# Design review of a nanobody against a bacterial antibiotic biosynthesis monooxygenase

The surface that this nanobody covered on its target, a bacterial antibiotic biosynthesis monooxygenase, ran from the end of a helix, through a loop with consecutive prolines, into a strand. The helix presented charged side chains around an isoleucine, the prolines formed a nonpolar patch, and the strand offered backbone groups for hydrogen bonding. Every structure and every verdict on binding here came from computation, with no experimental measurement behind it.

Target sequence: MTIKTISETVNLQDQPAYIIKMRAKSGNGDKLFKLATIGMEKSGASDRFIILREDDDPDVLWNVEVFRSAEAKEGYETSALADELRDEIIDLLAEPPMRIAVHPYSALPLNQSVN

Starting nanobody: QVQLVESGGGLVQPGGSLRLSCVASGFKVRSGSYYIMGWFRQAPGKEREGLSRIWVYRRTWTSYSDSVKGRFTISRDNAKNTVYLQMNSLKPEDTAVYYCARTDDLTNNWDSFKYWGQGTQVTVSS

Predicted starting complex, target first:
């Protein structure tokens, strides 16, 4: 007996992730959301990225970003794109951003890369 | 190999001033540009207390606990990877071991700090 056909699966609990909160200067929420969306679309580093707006404060953004791997996270974080986006975003903020490093525990079913 | 080293503690009379330094080494330069440095203290028989924080970004924010606001000032020299605590109008109740700390979790609370220095003693006494 062999195990040559064991399928390789990305383990969600091993993927590094962030929870981020940002508060835009009053009335700049839409600009903040546009920049955050551009960052999400251009990053290429994440399997999951959800951008959320608080119901009671349109200037407050939350996101949850799950990176494909530690290597993908490091590659994005050290990129010129990330630096440029952070500079533009920081200029819009009313207060310091919050960022918490986490790993996902569980989630509903996902599309997986078969590569 | 990450390391935080405090210096500048010592004995000072009430009403005096001290400036503490915290030199950071071993942290990645670019990927660590979004972090928080903080100063804490612990007096004998008491819990460790957060004093001040500085958000290290291109743009800088600071915050202070009520116990030191107006008397203590946190600052940073980016070129030297050094954070300072200027302590003015010192009182005997400021006597403690002072710690520098860092967190990469950009939270707004004192409990998230992950990296700690060894501390420097400050004694305020006649």
């Amino acid at each position: 007996m062999t195990i040559k056909t064991i399928s390789e699966t990305v383990n969600l609990q091993d993927q590094p992730a962030y929870i981020i909160k940002m508060r835009a200067k009053s009335g700049n929420g839409d600009k903040l959301f546009k920049l955050a969306t551009i960052g999400m679309e251009k990053s290429g580093a994440s399997d999951r990225f959800i951008i959320l707006r608080e119901d009671d404060d349109p200037d407050v953004l939350w996101n949850v970003e799950v990176f494909r791997s530690a290597e993908a996270k490091e590659g994005y974080e050290t990129s010129a794109l990330a630096d440029e986006l952070r500079d533009e975003i920081i200029d819009l903020l009313a207060e310091p951003p919050m960022r918490i490093a986490v790993h996902p525990y569980s989630a509903l079913p996902l599309n997986q890369s078969v590569n | 190999q990450v390391q935080l080293v405090e210096s500048g503690g010592g004995l000072v009379q009430p009403g005096g001033s001290l400036r503490l330094s915290c030199v950071a080494s071993g942290f990645k330069v670019r990927s660590g540009s979004y972090y928080i440095m903080g100063w804490f203290r612990q007096a004998p028989g008491k819990e460790r207390e957060g004093l001040s924080r500085i958000w290290v970004y291109r743009r800088t924010w600071t915050s202070y606990s009520d116990s030191v606001k107006g008397r203590f000032t946190i600052s940073r020299d980016n070129a030297k990877n050094t954070v300072y605590l200027q302590m003015n109008s010192l009182k005997p109740e400021d006597t403690a071991v002072y710690y520098c700390a860092r967190t990469d979790d950009l939270t707004n609370n004192w409990d998230s700090f992950k990296y700690w220095g060894q501390g420097t003693q400050v004694t305020v006494s006649s």

Residues are numbered sequentially along each chain, without an antibody numbering scheme. In the starting model, binder Y34 in CDR1 lay against target R86 and I90 and made a backbone hydrogen bond to target R99. In CDR2, binder Y57, R58 and R59 faced the end of the helix, with R58 forming salt bridges to target D87 and D91, while binder W55 and W61 covered the proline loop. In CDR3, binder L106 and T107 followed the strand from target M98 to I100.

Each step made one substitution in the nanobody and was compared with the reference, meaning the best design up to that point.

## CDR2 at the helix and proline loop

Step 1, Y57H, was predicted to be neutral, and the starting design remained the reference. Histidine rested against target I90 just as tyrosine had, which suggested that a smaller, more polar ring could serve for this contact.

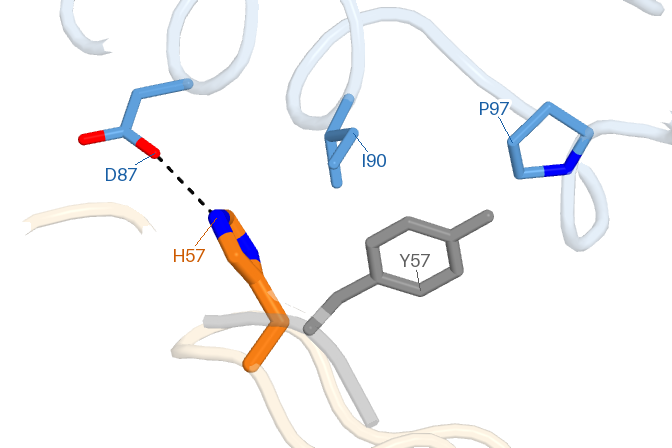
Y57H is shown with the old side chain in gray, the new one in orange, and target D87, I90 and P97 in blue. Only one of the repeated predictions is pictured each time, with dashes for its possible hydrogen bonds; the description keeps to bonds found in a majority of the models.

In step 2, W61Y ranked worse and was dropped. The tryptophan had covered target E95, P96 and P97, whereas the tyrosine variant could not be placed on the target with confidence. Proline rings stack well against aromatic faces, and the broad indole probably spanned this loop better than a single ring could.

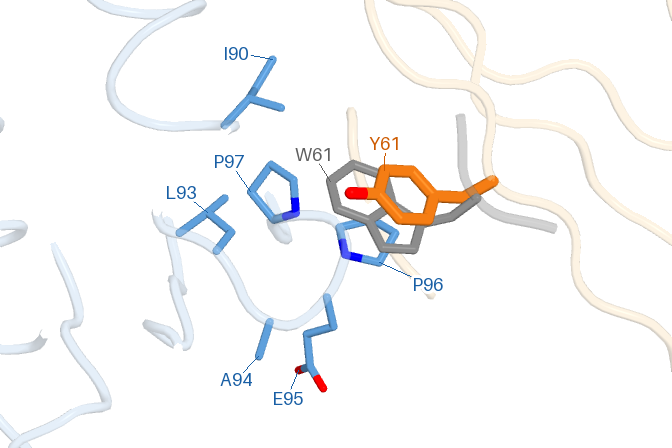
W61Y is shown with target I90 and the loop from L93 to P97.

## CDR3 beside the strand

The calculation was indifferent to D105E in step 3, so the reference kept its aspartate. That residue had only grazed target R99, I100 and A101, and the glutamate grazed R99 alone. Binder T107 also lost its contact with target I100. In this model, the longer side chain had found no firm partner.

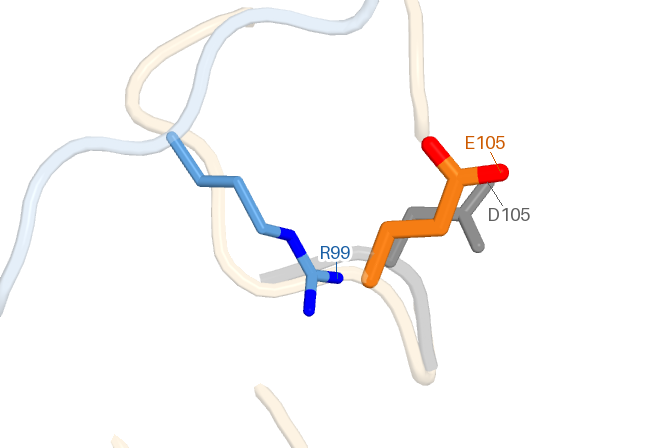
D105E is shown near target R99, with the old binder superimposed on the new pose.

At the neighboring position, D104E was predicted to be beneficial in step 4 and became part of the reference. Both aspartate and glutamate made only marginal contact with target R99. The substitution kept the charge and added a methylene group, but the contacts did not explain the gain.

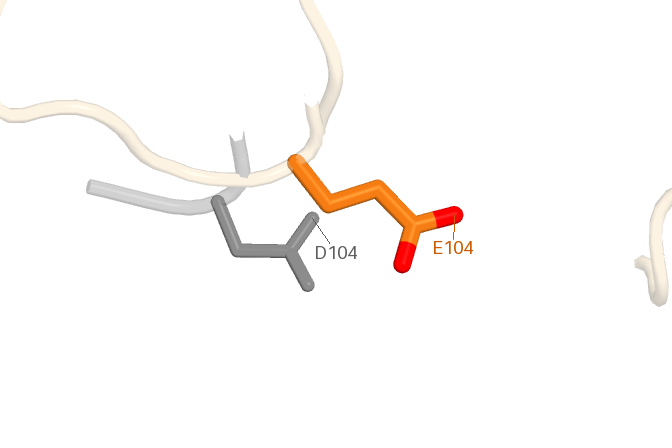
D104E is shown with no target residue close enough to be drawn.

## CDR1 and CDR2 across the loop and helix

Step 5 introduced W61K, which was strongly disfavored by the calculation and was discarded. In the reference, the tryptophan lay along target L93, A94, E95 and P96; with lysine, no reliable pose emerged. Although a positive charge might seem a match for target E95, a flexible chain offers little of the flat, nonpolar surface of an indole. As with tyrosine, the loss of that broad surface was the likely problem.

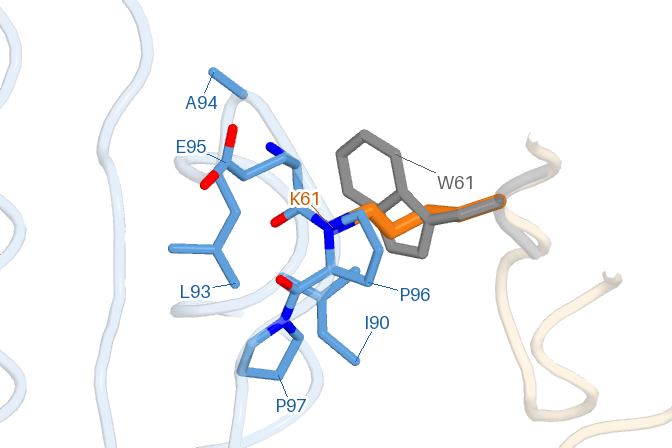
W61K is shown with target I90 and L93 to P97, the variant superimposed on the earlier design's pose.

G32S, in step 6, was predicted to be harmless but brought no advantage and was not kept. The glycine had been at the fringe of target D83 and R86, and the serine made no consistent contact, so little appeared to be at stake in this model.

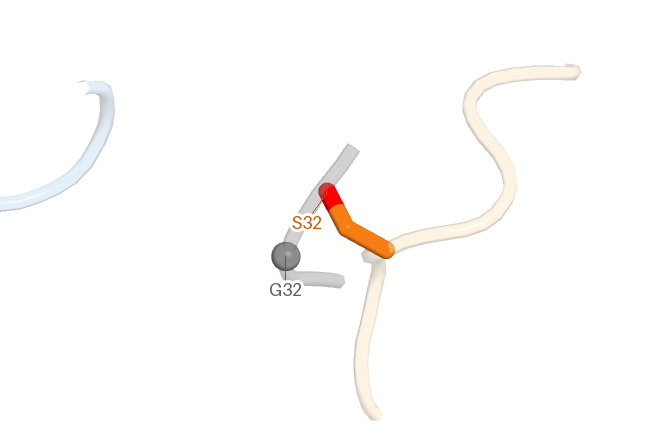
G32S is shown with the old binder superimposed on the new pose and no target residue near enough to draw.

With Y34M in step 7, the design ranked better and became the reference. Tyrosine had leaned on target R86 and hydrogen bonded to it. Methionine instead settled against target P97, with a backbone hydrogen bond to target R99. Elsewhere, binder R59 gained a hydrogen bond to the backbone of target I90, and binder L106 gained contact with target M98. A flexible, nonpolar side chain suits a proline surface, and it may have let the neighboring binder loops sit more closely as well.

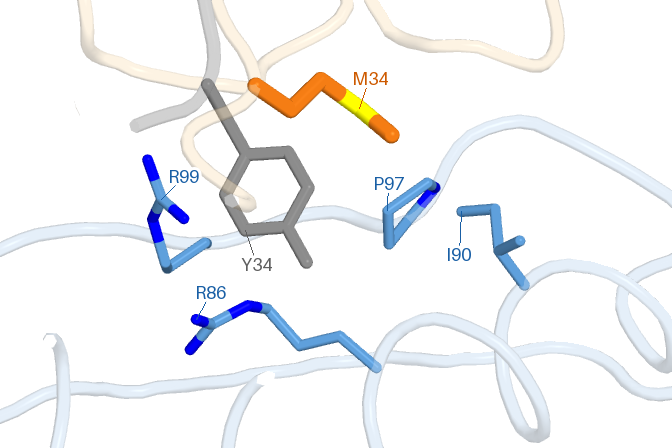
Y34M is shown among target R86, I90, P97 and R99.

Step 8, R59G, left the ranking about where it was, and arginine stayed. The arginine had touched target I90 and hydrogen bonded to the backbone of I90 and L93, but it also sat near the like charge of target K25. Glycine kept no lasting contact. Meanwhile, binder E104 gained a backbone hydrogen bond to target R99, and binder D105 bonded to the backbone of target A101. These gains, along with relief from charge repulsion, may have offset the loss.

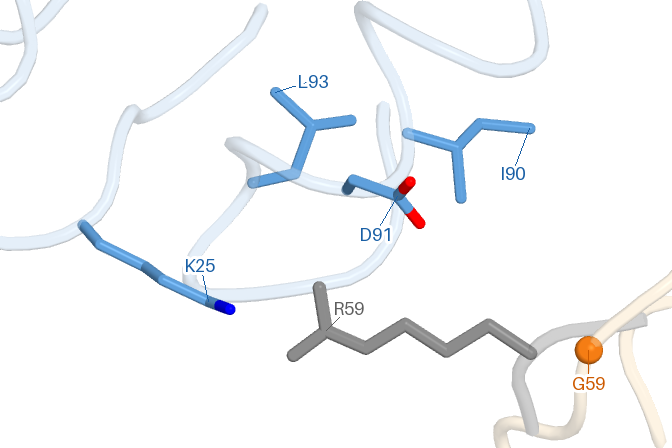
R59G is shown with target K25, I90, D91 and L93.

## The junction of loop and strand

In step 9, L106V ranked far worse and was rejected. Leucine had fitted against target P97, M98 and R99 while its backbone hydrogen bonded to that of R99. Valine preserved the backbone bond but lost the packing. Being shorter and branched closer to the main chain, it probably could not reach the same surface, and backbone pairing alone did not appear to be enough.

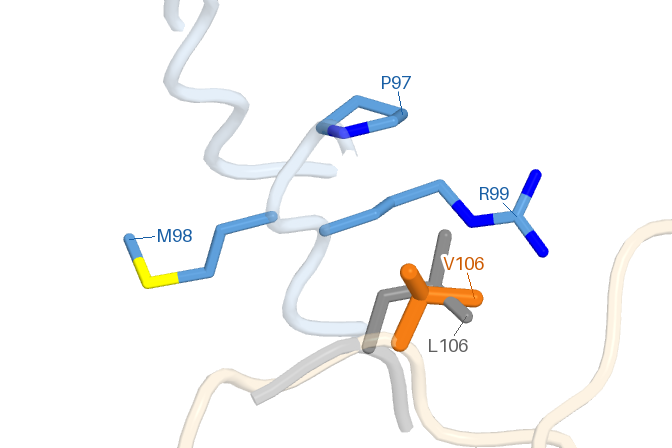
L106V is shown against target P97, M98 and R99.

M34Q was predicted to be harmful in step 10, so methionine was retained. Glutamine lay against target R86, giving up the contact with P97 and the backbone hydrogen bond to R99. Binder R59 lost its bonds to the backbone of target I90 and L93, and binder L106 lost target M98. A new contact between binder R30 and target T78, and a backbone hydrogen bond from binder E104 to target R99, did not compensate. Glutamine is close to methionine in length, so polarity was the likelier cause: like the original tyrosine, it carried a polar tip and sat by R86 rather than P97.

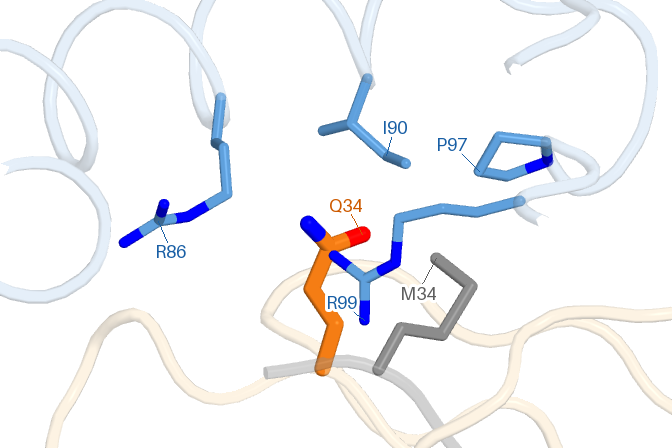
M34Q is shown among target R86, I90, P97 and R99.

Step 11 repeated D105E, now alongside M34 and E104, and the calculation favored it, making this design the reference. Where aspartate had only skimmed target R99 and A101, glutamate rested against target I100, and binder E104 gained a backbone hydrogen bond to target R99. The extra methylene plausibly supplied the reach to meet the isoleucine. The same substitution had been neutral in step 3, so its value apparently depended on the changes adopted since then.

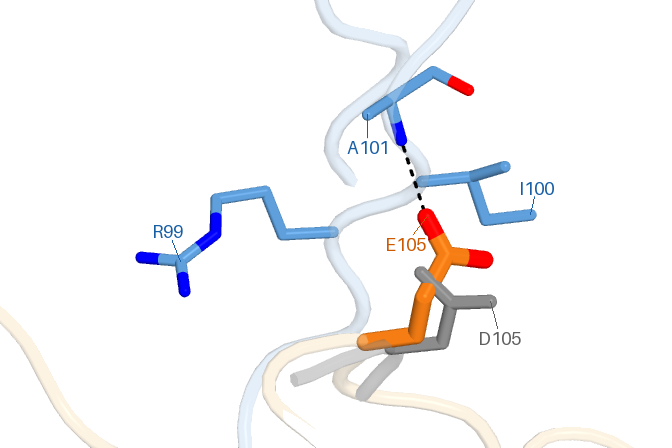
D105E is shown beside target R99, I100 and A101.

## The aromatic side chains of CDR2

Y57F, in step 12, was predicted to be deleterious and was not adopted. Tyrosine in this reference both touched target I90 and hydrogen bonded to target D87. Phenylalanine kept the I90 contact but had no hydroxyl for the bond. A large, wholly nonpolar ring may have been a poor neighbor for the aspartate, though this comparison did not establish that the bond itself was required.

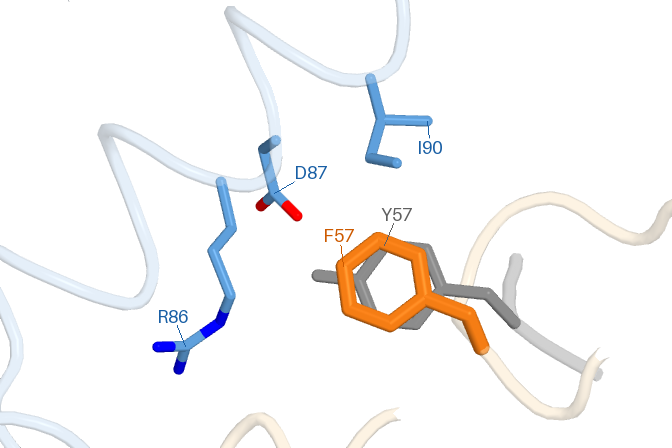
Y57F is shown with target R86, D87 and I90.

The calculation disfavored W61S in step 13, leaving the reference unchanged. Tryptophan had stretched across target I90, L93, E95, P96 and P97, of which serine reached only P96. Binder Y57 picked up contacts with target P96 and P97 but lost its bond to D87. Binder M34 lost target P97, and binder G32 lost a backbone hydrogen bond to target R86. Together with the tyrosine and lysine results, this suggested that the indole both covered the loop and helped hold the surrounding interface in position.

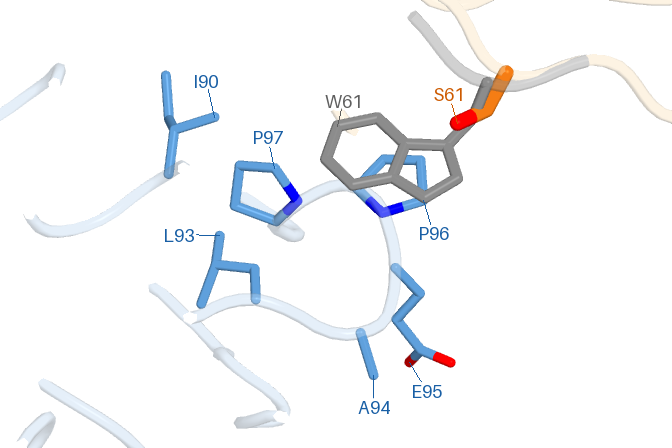
W61S is shown with target I90 and the loop from L93 to P97.

Step 14, Y57L, ranked level with the reference, which kept its tyrosine. Leucine exchanged the D87 bond and I90 contact for a contact with target P97. Binder M34 shifted from target P97 to R86, and binder S31 gained a hydrogen bond to target D83, while binder R58 and R59 lost their bonds to the backbone of target D87 and I90, respectively. The tyrosine's bond to D87 was therefore dispensable, and so, in this arrangement, was the contact of M34 with P97. Leucine may have compensated by covering the proline itself, which phenylalanine had not done.

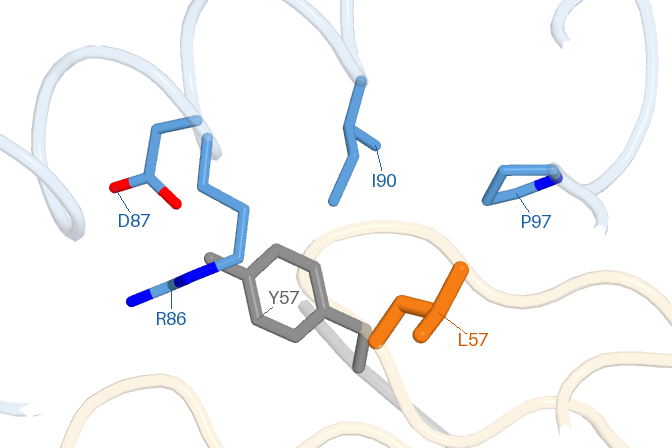
Y57L is shown with target R86, D87, I90 and P97.

## The flanks of CDR3

N108S was predicted to be neutral in step 15 and was not carried forward. Neither asparagine nor serine engaged the target consistently, in keeping with an exchange of small polar residues outside the contact surface.

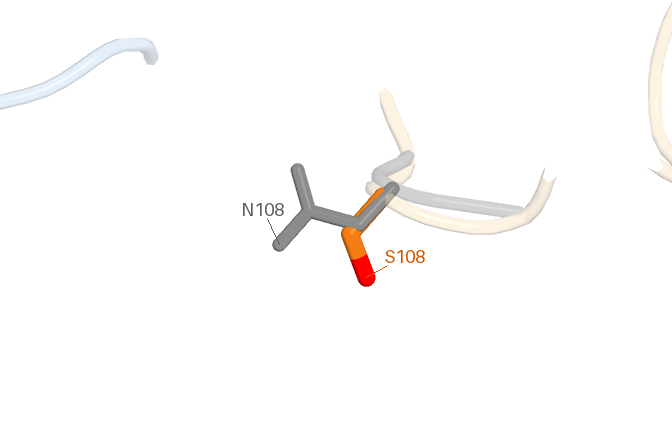
N108S is shown with no target residue close enough to be drawn.

In step 16, E104D restored the starting residue and made no appreciable difference to the ranking, so glutamate stayed. Both residues formed the backbone hydrogen bond to target R99, and binder Y57 gained a contact with target R86. A main-chain bond need not depend on side-chain length. The advantage that glutamate had shown in step 4 was not evident in this background, and the contacts left that difference unexplained.

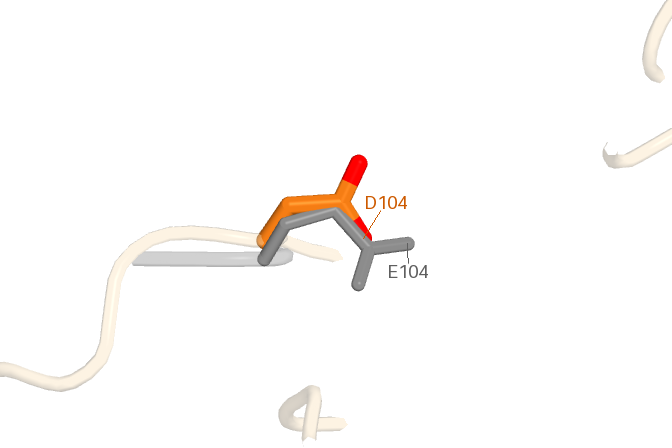
E104D is shown without target residues, as none lay near enough to draw.

## The interface as a whole

The best design overall was the reference set in step 11, carrying Y34M, D104E and D105E. It ranked far better than the starting nanobody, and its interface was predicted with moderate confidence.

Final nanobody: QVQLVESGGGLVQPGGSLRLSCVASGFKVRSGSMYIMGWFRQAPGKEREGLSRIWVYRRTWTSYSDSVKGRFTISRDNAKNTVYLQMNSLKPEDTAVYYCARTEELTNNWDSFKYWGQGTQVTVSS

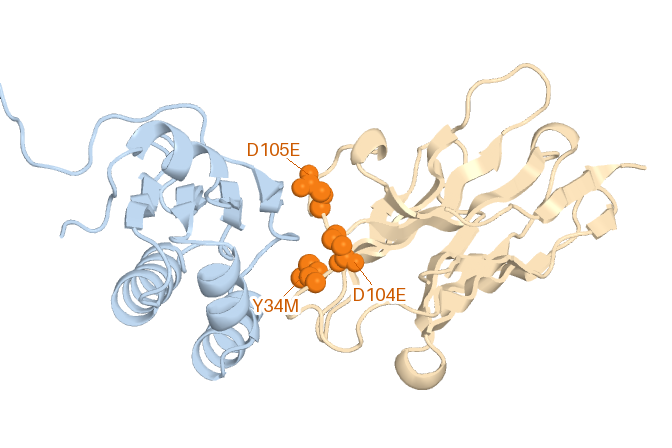
The final complex is shown with the target in pale blue, the binder in pale orange, and the side chains that differ from the start as orange spheres.

The predictions most clearly favored broad nonpolar coverage of the target's proline loop and the start of its strand. That meant tryptophan at binder position 61, spanning target I90 to P97, and leucine at 106, combining side-chain packing with a backbone bond to target R99. At binder position 34, flexible, nonpolar methionine was preferred to tyrosine or glutamine. Glutamate at 105, reaching target I100, was favored once M34 and E104 were present, after which either acidic residue served at 104.

Toward the helix, the calculation was more permissive. Binder position 57 accepted tyrosine, histidine or leucine in the backgrounds tested, and R59 could be replaced by glycine without a predicted cost. Serine was tolerated at binder positions 32 and 108. Binder W55 on target P96, R58 at target D87 and D91, and T107 on target I100 all belonged to the final interface, but they were never substituted and their importance remained untested.

The predictions argued against replacing the indole at 61, shortening leucine to valine at 106, placing a polar amide at 34, or using phenylalanine at 57. On this surface, even a conservative substitution could be predicted to be costly when it left the loop and strand less well covered.